The target is the abortive phage infection protein from Bacillales.

Target sequence: MEQNEMLNGIEQLKNGEITQILIKKEDFLNFRQIIVNREDFKHFRGIAQHGGDVIYTYIEEARS

Starting binder: SINWKEVTVSIPEAYIAAVKAAVEASRILGGPFEVEQALEALDILEKKKGGVKIEIFRDEVSGKYLVIILEKYPSGRVRVRSAIVDEETAKRLQ

Backbone model:
């Protein structure tokens, strides 16, 4: 997954256009590096999936 | 008597190992596991010369716990240990 695809998916999660995005294990470090640097990082919730993939969702209340 | 799974790896691989521990726990126990708690602990350890973080997650389906222990050595390598434990053991580790 290219960086601009990741950026588009992040905005779609934030604006509610999509409810989740599947991040494959080979893309995980790159994707997380993008979101960890955002002001709204604590709104992203990552859930472990079978096979080593992570599903990210955008939650209305920030994680503590 | 805890059956620890363990690797000692570089920082990027430690993030992957923590995710793999949560994936394996989800496969075994059936419930979902949030990953950012352990990954944020690694963010903290990455900034330090060394240290230990213990992250404990309850699986609502089974009532069991995933424990991930992250230990950073002065070399910069991280030992990632994980186990599925019962509530009594999880309380002792907190």
């Amino acid at each position: 997954m290219e960086q601009n695809e990741m950026l588009n998916g992040i905005e779609q999660l934030k604006n509610g256009e999509i409810t989740q995005i599947l991040i494959k294990k080979e893309d995980f470090l790159n994707f997380r590096q993008i979101i960890v640097n955002r002001e709204d990082f604590k709104h992203f919730r990552g859930i472990a999936q079978h096979g080593g993939d992570v599903i990210y969702t955008y939650i209305e209340e920030a994680r503590s | 008597s805890i059956n620890w799974k363990e690797v000692t790896v570089s920082i990027p691989e430690a993030y992957i190992a923590a995710v793999k521990a949560a994936v394996e726990a989800s496969r075994i126990l059936g419930g979902p596991f949030e990953v950012e708690q352990a990954l944020e602990a690694l963010d903290i350890l990455e900034k330090k010369k060394g240290g230990v973080k213990i992250e404990i997650f309850r699986d609502e389906v089974s009532g069991k716990y995933l424990v991930i222990i992250l230990e950073k050595y002065p070399s910069g390598r991280v030992r990632v240990r994980s186990a599925i434990v019962d509530e009594e053991t999880a309380k002792r580790l907190q």

All structures and effects on binding described here come from computation, and none has been measured.

Q: Step 1 applies V7I/K20E/A22M to the starting binder, the first reference for comparison. V7 in strand 1 and K20 in helix 1 have no lasting contact with the target, while A22 in helix 1 grazes target A48. How does the design fare?

A: It is predicted to bind more tightly and becomes the reference. E20 forms a salt bridge with target K25, and binder V35 gains contact with target V54. I7 makes no lasting contact, and M22 still only grazes target A48. The new charge pair may help, but no single edit can be credited.

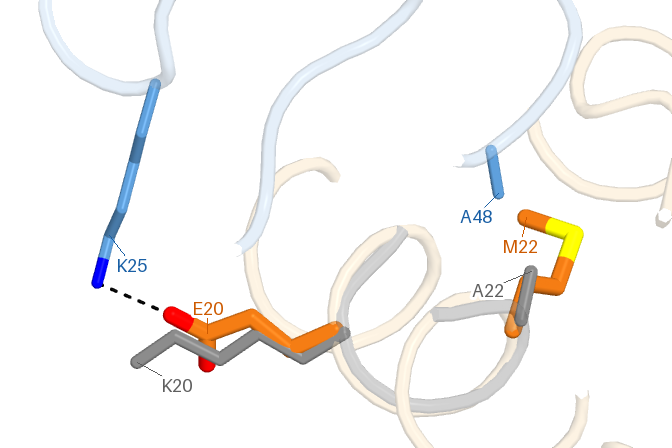
K20E/A22M with target K25 and A48, showing old side chains in gray, new ones in orange and target residues in blue. In every panel, a dashed line is a polar contact in that particular model; the discussion ignores those that don't recur across predictions.

Q: Step 2 makes E20N, replacing the helix 1 glutamate that pairs with target K25. What does a neutral amide do here?

A: Predicted binding is about the same, so the reference stays. N20 merely brushes target G52, while binder I16 and V23 lose contact with target F28 and G52, respectively. The salt bridge seems to add little, perhaps because water competes for both charges.

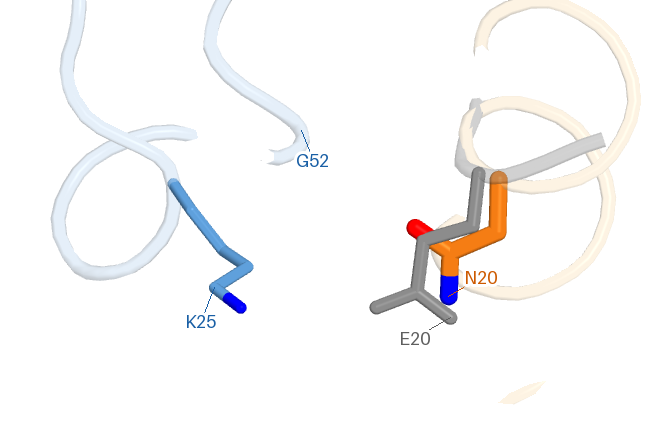
E20N with target K25 and G52.

Q: Binder D43, in helix 2, forms a salt bridge with target R32. What happens with D43W in step 3?

A: The design is predicted to bind much more weakly and is set aside. W43 rests against target V36, but the bridge is gone, as are the contacts of binder I16 with target F28 and binder E34 with target R45. A bulky ring apparently cannot make up for the lost charge pair.

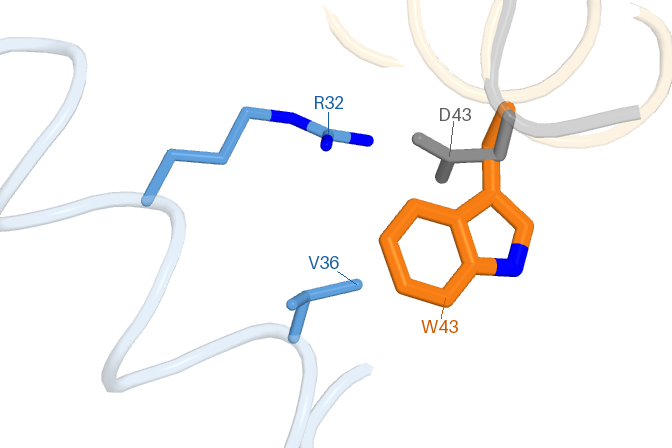
D43W with target R32 and V36.

Q: Step 4 is Y15K in helix 1, where the tyrosine lies against target L29. How does lysine compare?

A: With lysine, the binder is predicted to bind more tightly, and the edit joins the reference. K15 still touches target L29, as its long hydrocarbon stem allows. However, its positive charge sits near target R32, and binder I16 loses contact with target F28. These contacts do not explain the gain.

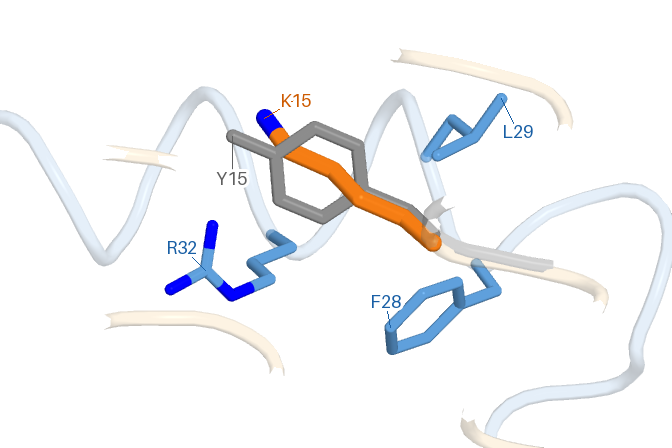
Y15K with target F28, L29 and R32.

Q: Step 5 combines M22Q/E34K/V35L. M22 grazes target A48, and the loop residue E34 lies against target R45 and I47, pairing with the arginine's charge. V35, in helix 2, touches target G46, A48 and V54 and shares a backbone hydrogen bond with that glycine. What is the result?

A: This combination is predicted to bind more weakly and is dropped. Q22 and K34 make no lasting contact, and L35 touches target F28 and G46 without the backbone bond. Binder F33 and E36 lose their hydrogen bonds to target A48 and Y56, and binder E40 leaves target F41. Disturbed pairing with the target's strand is a plausible cause, though the edits cannot be separated.

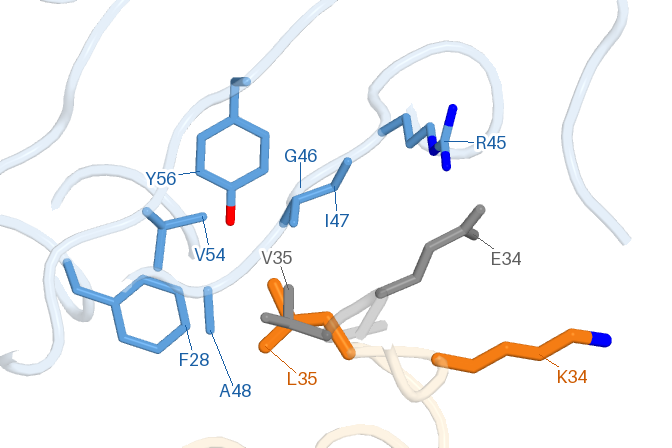
V35L/E34K with target F28, R45, G46, I47, A48 and V54.

Q: Step 6 tries D43L, putting leucine in place of the helix 2 aspartate paired with target R32. What follows?

A: The variant is predicted to bind far more weakly, and D43 stays. No reliable placement on the target emerges, so new contacts cannot be read. Since leucine is much nearer to aspartate in size than tryptophan is, the missing carboxylate is a likelier common cause than bulk.

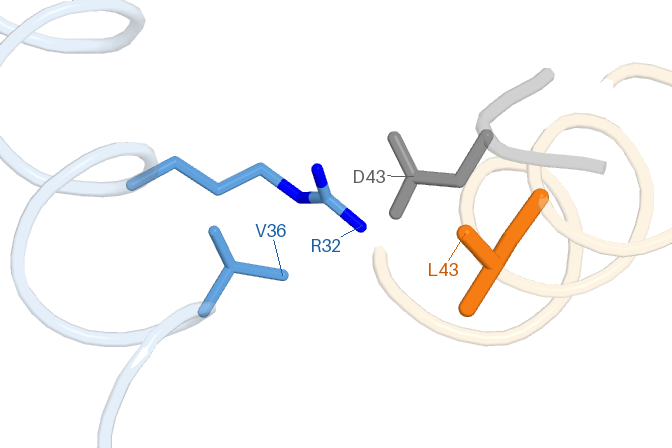
D43L with target R32 and V36.

Q: Binder E40, in helix 2, touches target F41 and forms salt bridges with target K42 and R63. How does E40K fare in step 7?

A: Reversing the charge gives a design predicted to bind much more weakly, which is not kept. K40 loses those contacts and sits close to the positive target R63, while binder E36 loses its hydrogen bond to target Y56. Repulsion has probably replaced attraction at this basic patch.

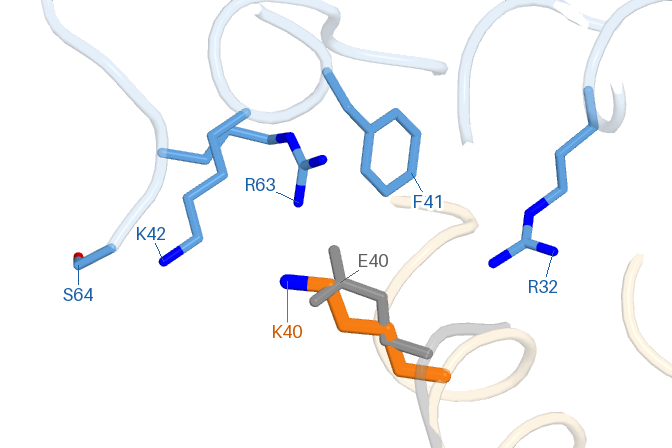
E40K with target R32, F41, K42 and R63.

Q: Step 8 makes V35H in helix 2. The valine sits against target G46, A48 and V54, its backbone bonded to the glycine. What does histidine do?

A: It is predicted to make the design bind far more weakly, so the reference stands. The modelled complex is too uncertain to supply contacts. A larger, polar ring may fit poorly in a nonpolar spot where the two backbones approach closely.

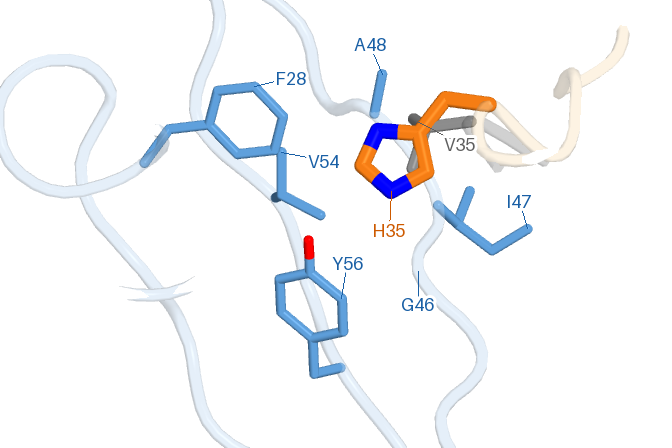
V35H with target F28, G46, A48 and V54.

Q: In helix 2, binder E36 pairs with target R32, touches target F41 and R63, and hydrogen bonds to target Y56. Step 9 makes E36D. What is the effect?

A: The aspartate version is predicted to bind more weakly and is discarded. D36 forms a salt bridge with target R63 and a hydrogen bond to the backbone of target G46, but gives up target R32, F41 and Y56. With the charge unchanged, glutamate's extra reach appears to matter.

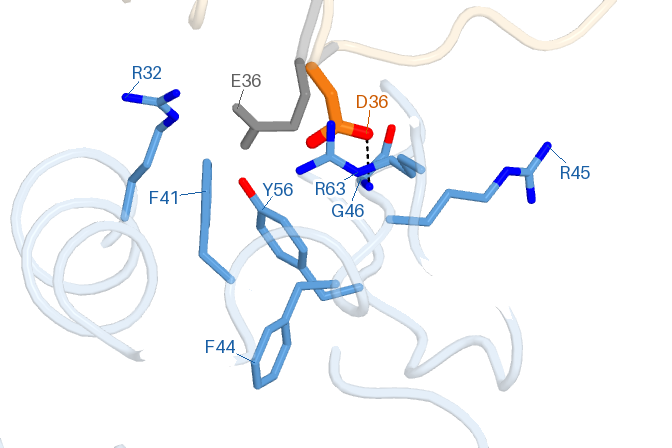
E36D with target R32, F41, G46, Y56 and R63.

Q: Step 10 is P12F in helix 1, where proline makes glancing contact with target L29. How does the aromatic side chain fare?

A: The binder is predicted to bind more weakly, so proline remains. F12 also just skims target L29. Elsewhere, binder P32 gains contact with target I47, and binder V23 loses contact with target A48. These shifts offer no clear explanation, though proline may help shape the start of the helix.

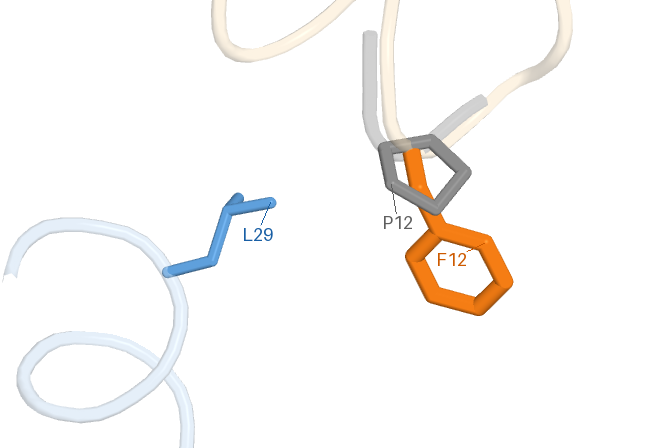
P12F with target L29.

Q: Step 11 makes E36W, exchanging the helix 2 glutamate that reaches target R32, F41, Y56 and R63. What happens?

A: This variant is predicted to bind much more weakly and is not carried forward. Its position on the target cannot be assigned with confidence. Tryptophan removes the negative charge and adds bulk near two arginines, and either change could be responsible.

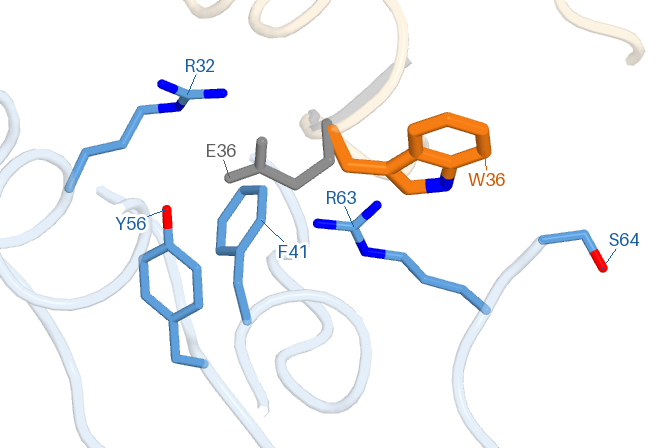
E36W with target R32, F41, Y56 and R63.

Q: Step 12 combines V19W/E36Y/E40I. V19, in helix 1, rests on target F28. In helix 2, the contacts of E36 include a salt bridge with target R32, and those of E40 include bridges with target K42 and R63. How does the combination compare?

A: It is predicted to bind far more weakly, leaving the reference unchanged. There is no dependable arrangement to inspect. Losing both acids is a likely contributor, in line with steps 7 and 11, and the effect of V19W alone remains unknown.

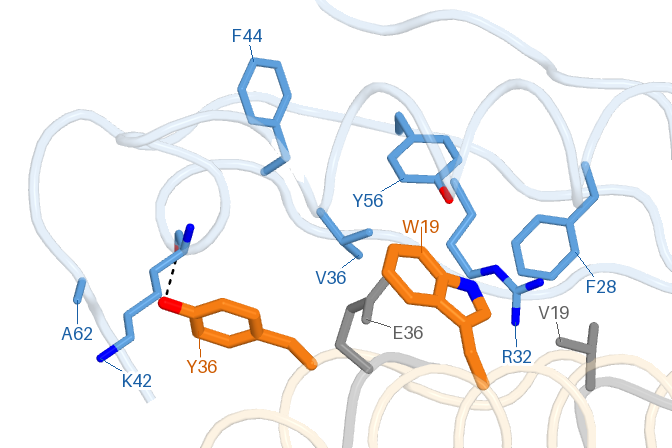
E36Y/V19W with target F28, R32, K42 and Y56.

Q: Binder V23, in helix 1, lies against target A48, Q49 and H50. What comes of V23G in step 13?

A: The glycine design is predicted to bind more tightly and takes over as the reference. G23 only brushes those residues, but binder E24 gains a hydrogen bond to target H50, and binder I16 meets target K25. Binder E36 loses its bond to target Y56, and binder E40 its contact with target F41. Removing the side chain may let helix 1 settle better against the target, outweighing glycine's usual cost in a helix.

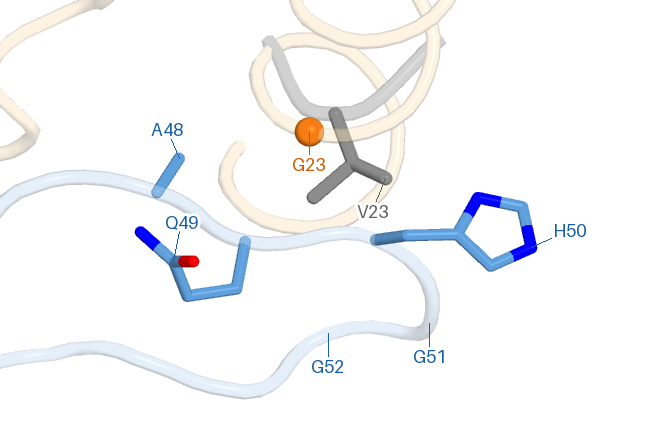
V23G with target A48, Q49, H50, G51 and G52.

Q: Step 14 makes P12K/K15R/E20K in helix 1. P12 skims target L29, K15 touches that leucine and lies near target R32, and E20 pairs with target K25. What is the net effect?

A: Predicted binding hardly changes, and the edits are not adopted. K12 and R15 repeat the old contacts, while K20 brings a like charge near target K25. As in step 2, that salt bridge looks dispensable, although the edits could be offsetting one another.

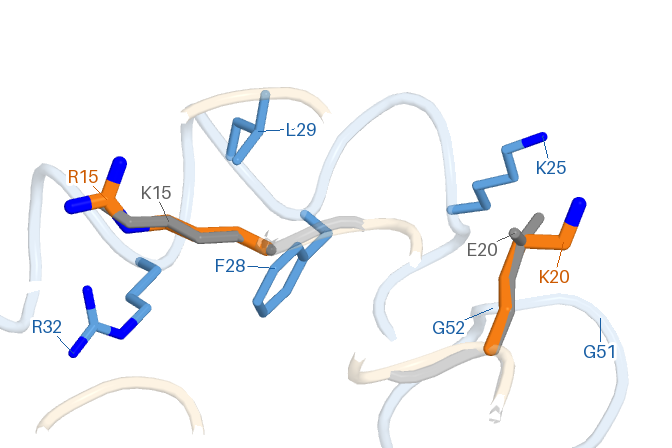
K15R/E20K with target K25, F28, L29 and R32.

Q: Step 15 tries V35I at the helix 2 valine that contacts target G46, A48 and V54. How does isoleucine compare?

A: The two are predicted to bind about equally well, so valine stays. I35 keeps those contacts and the backbone bond to target G46, and also reaches target F28. Binder E24 loses its bond to target H50. Unlike leucine or histidine, isoleucine branches next to the backbone as valine does, which may preserve the fit.

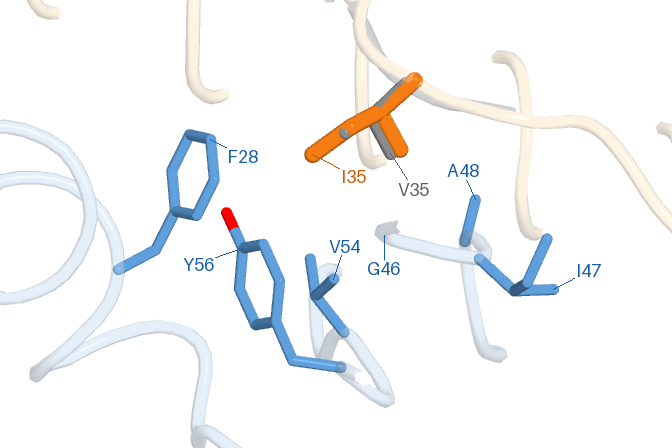
V35I with target F28, G46, A48 and V54.

Q: Binder M22, in helix 1, lightly touches target A48. What does M22L do in step 16?

A: It leaves predicted binding essentially level, and the reference keeps methionine. L22 touches target A48 just as lightly. So marginal a contact probably gives little reason to prefer either nonpolar side chain.

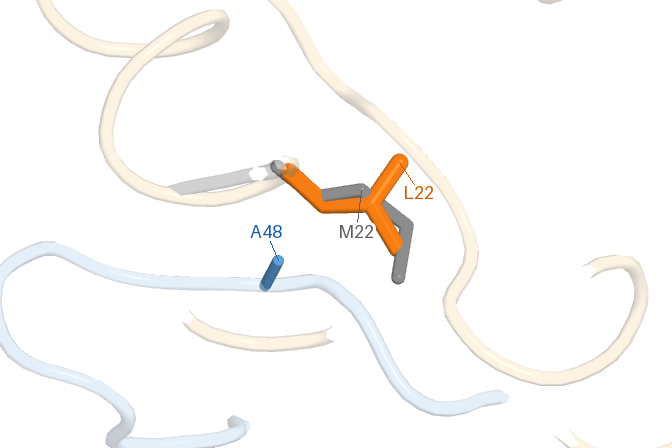
M22L with target A48.

Q: Step 17 is L39K in helix 2, where leucine rests against target F28 and R32. What is the outcome?

A: The lysine variant is predicted to bind much more weakly and is rejected. K39 still touches both residues but places its charge beside target R32, while binder P32 gains contact with target I47. Repulsion and the cost of partly burying a charge probably explain the loss. Binder K15 is tolerated near the same arginine, so the surroundings of a charge seem to matter.

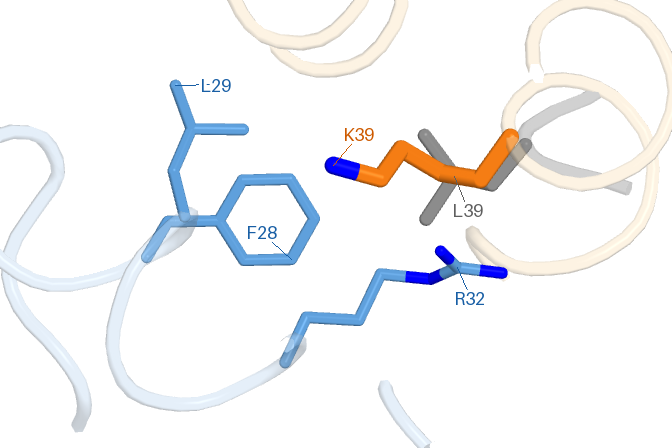
L39K with target F28, L29 and R32.

Q: Step 18 combines V19A/F33M/L39V. V19 in helix 1 touches target F28 and G52, F33 in the loop shares a backbone hydrogen bond with target A48, and L39 in helix 2 touches target F28 and R32. How does the design fare?

A: No clear change in binding is predicted, and the reference is retained. A19 still reaches target F28, M33 keeps the backbone bond, and V39 keeps both neighbors. Binder E20 and E36 gain packing against target K25 and R32, respectively, while binder E24 loses its bond to target H50. These positions appear to accept smaller nonpolar side chains, at least together.

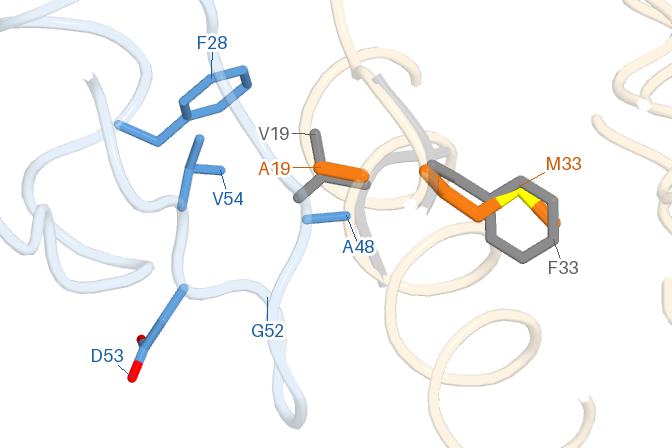
V19A/F33M with target F28, A48 and G52.

Q: Step 19 makes I16Y/E20Q/D43Y. In helix 1, I16 lies against target K25 and L29, and E20 pairs with that lysine. In helix 2, D43 pairs with target R32. What results?

A: The design is predicted to bind more weakly and is set aside. Y16 keeps both neighbors, Q20 only grazes target K25, G51 and G52, and Y43 has no lasting contact. Binder E40 loses its bridge to target R63, binder K15 is no longer near target R32, and binder P32 and V35 gain contact with target I47 and F28, respectively. Steps 3 and 6 make the loss of D43 the leading suspect, though this step does not isolate it.

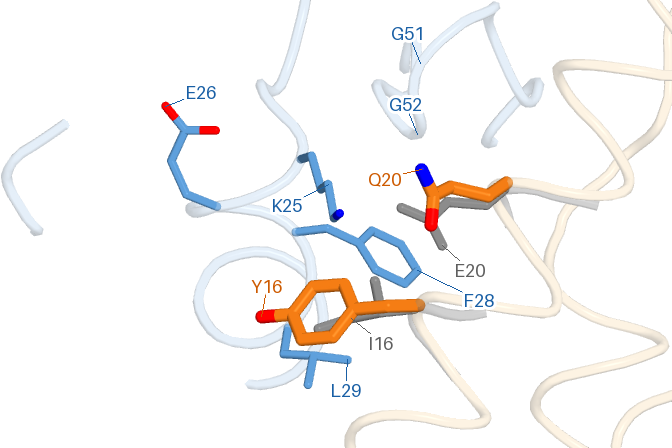
I16Y/E20Q with target K25, L29, G51 and G52.

The best design overall is the reference from step 13. It carries V7I/Y15K/K20E/A22M/V23G, has a confidently modelled interface, and is predicted to bind far more tightly than the starting binder.

Final binder: SINWKEITVSIPEAKIAAVEAMGEASRILGGPFEVEQALEALDILEKKKGGVKIEIFRDEVSGKYLVIILEKYPSGRVRVRSAIVDEETAKRLQ

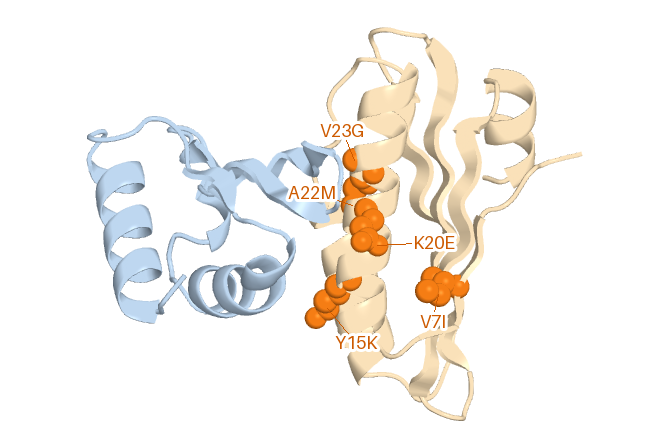
The final complex, with the target in pale blue, the binder in pale orange and side chains that differ from the start as orange spheres.

The predictions favor an acidic face on binder helix 2, with E36 and D43 pairing with target R32, and E40 with target R63. Position 36 does better with glutamate than with the shorter aspartate. Beside these charges, they favor nonpolar side chains at binder positions 19 and 39 against target F28, and valine or isoleucine at binder position 35. The backbones of binder residues 33 and 35 bond to target A48 and G46, and between them binder E34 pairs with target R45.

Binder helix 1 appears more tolerant. The predictions prefer glycine to valine at position 23 and lysine to tyrosine at 15, with little sensitivity to the charge at 20 or to methionine versus leucine at 22. They disfavor replacing the helix 2 acids with nonpolar, aromatic or positive side chains, and placing lysine at binder position 39, histidine at 35 or phenylalanine at 12.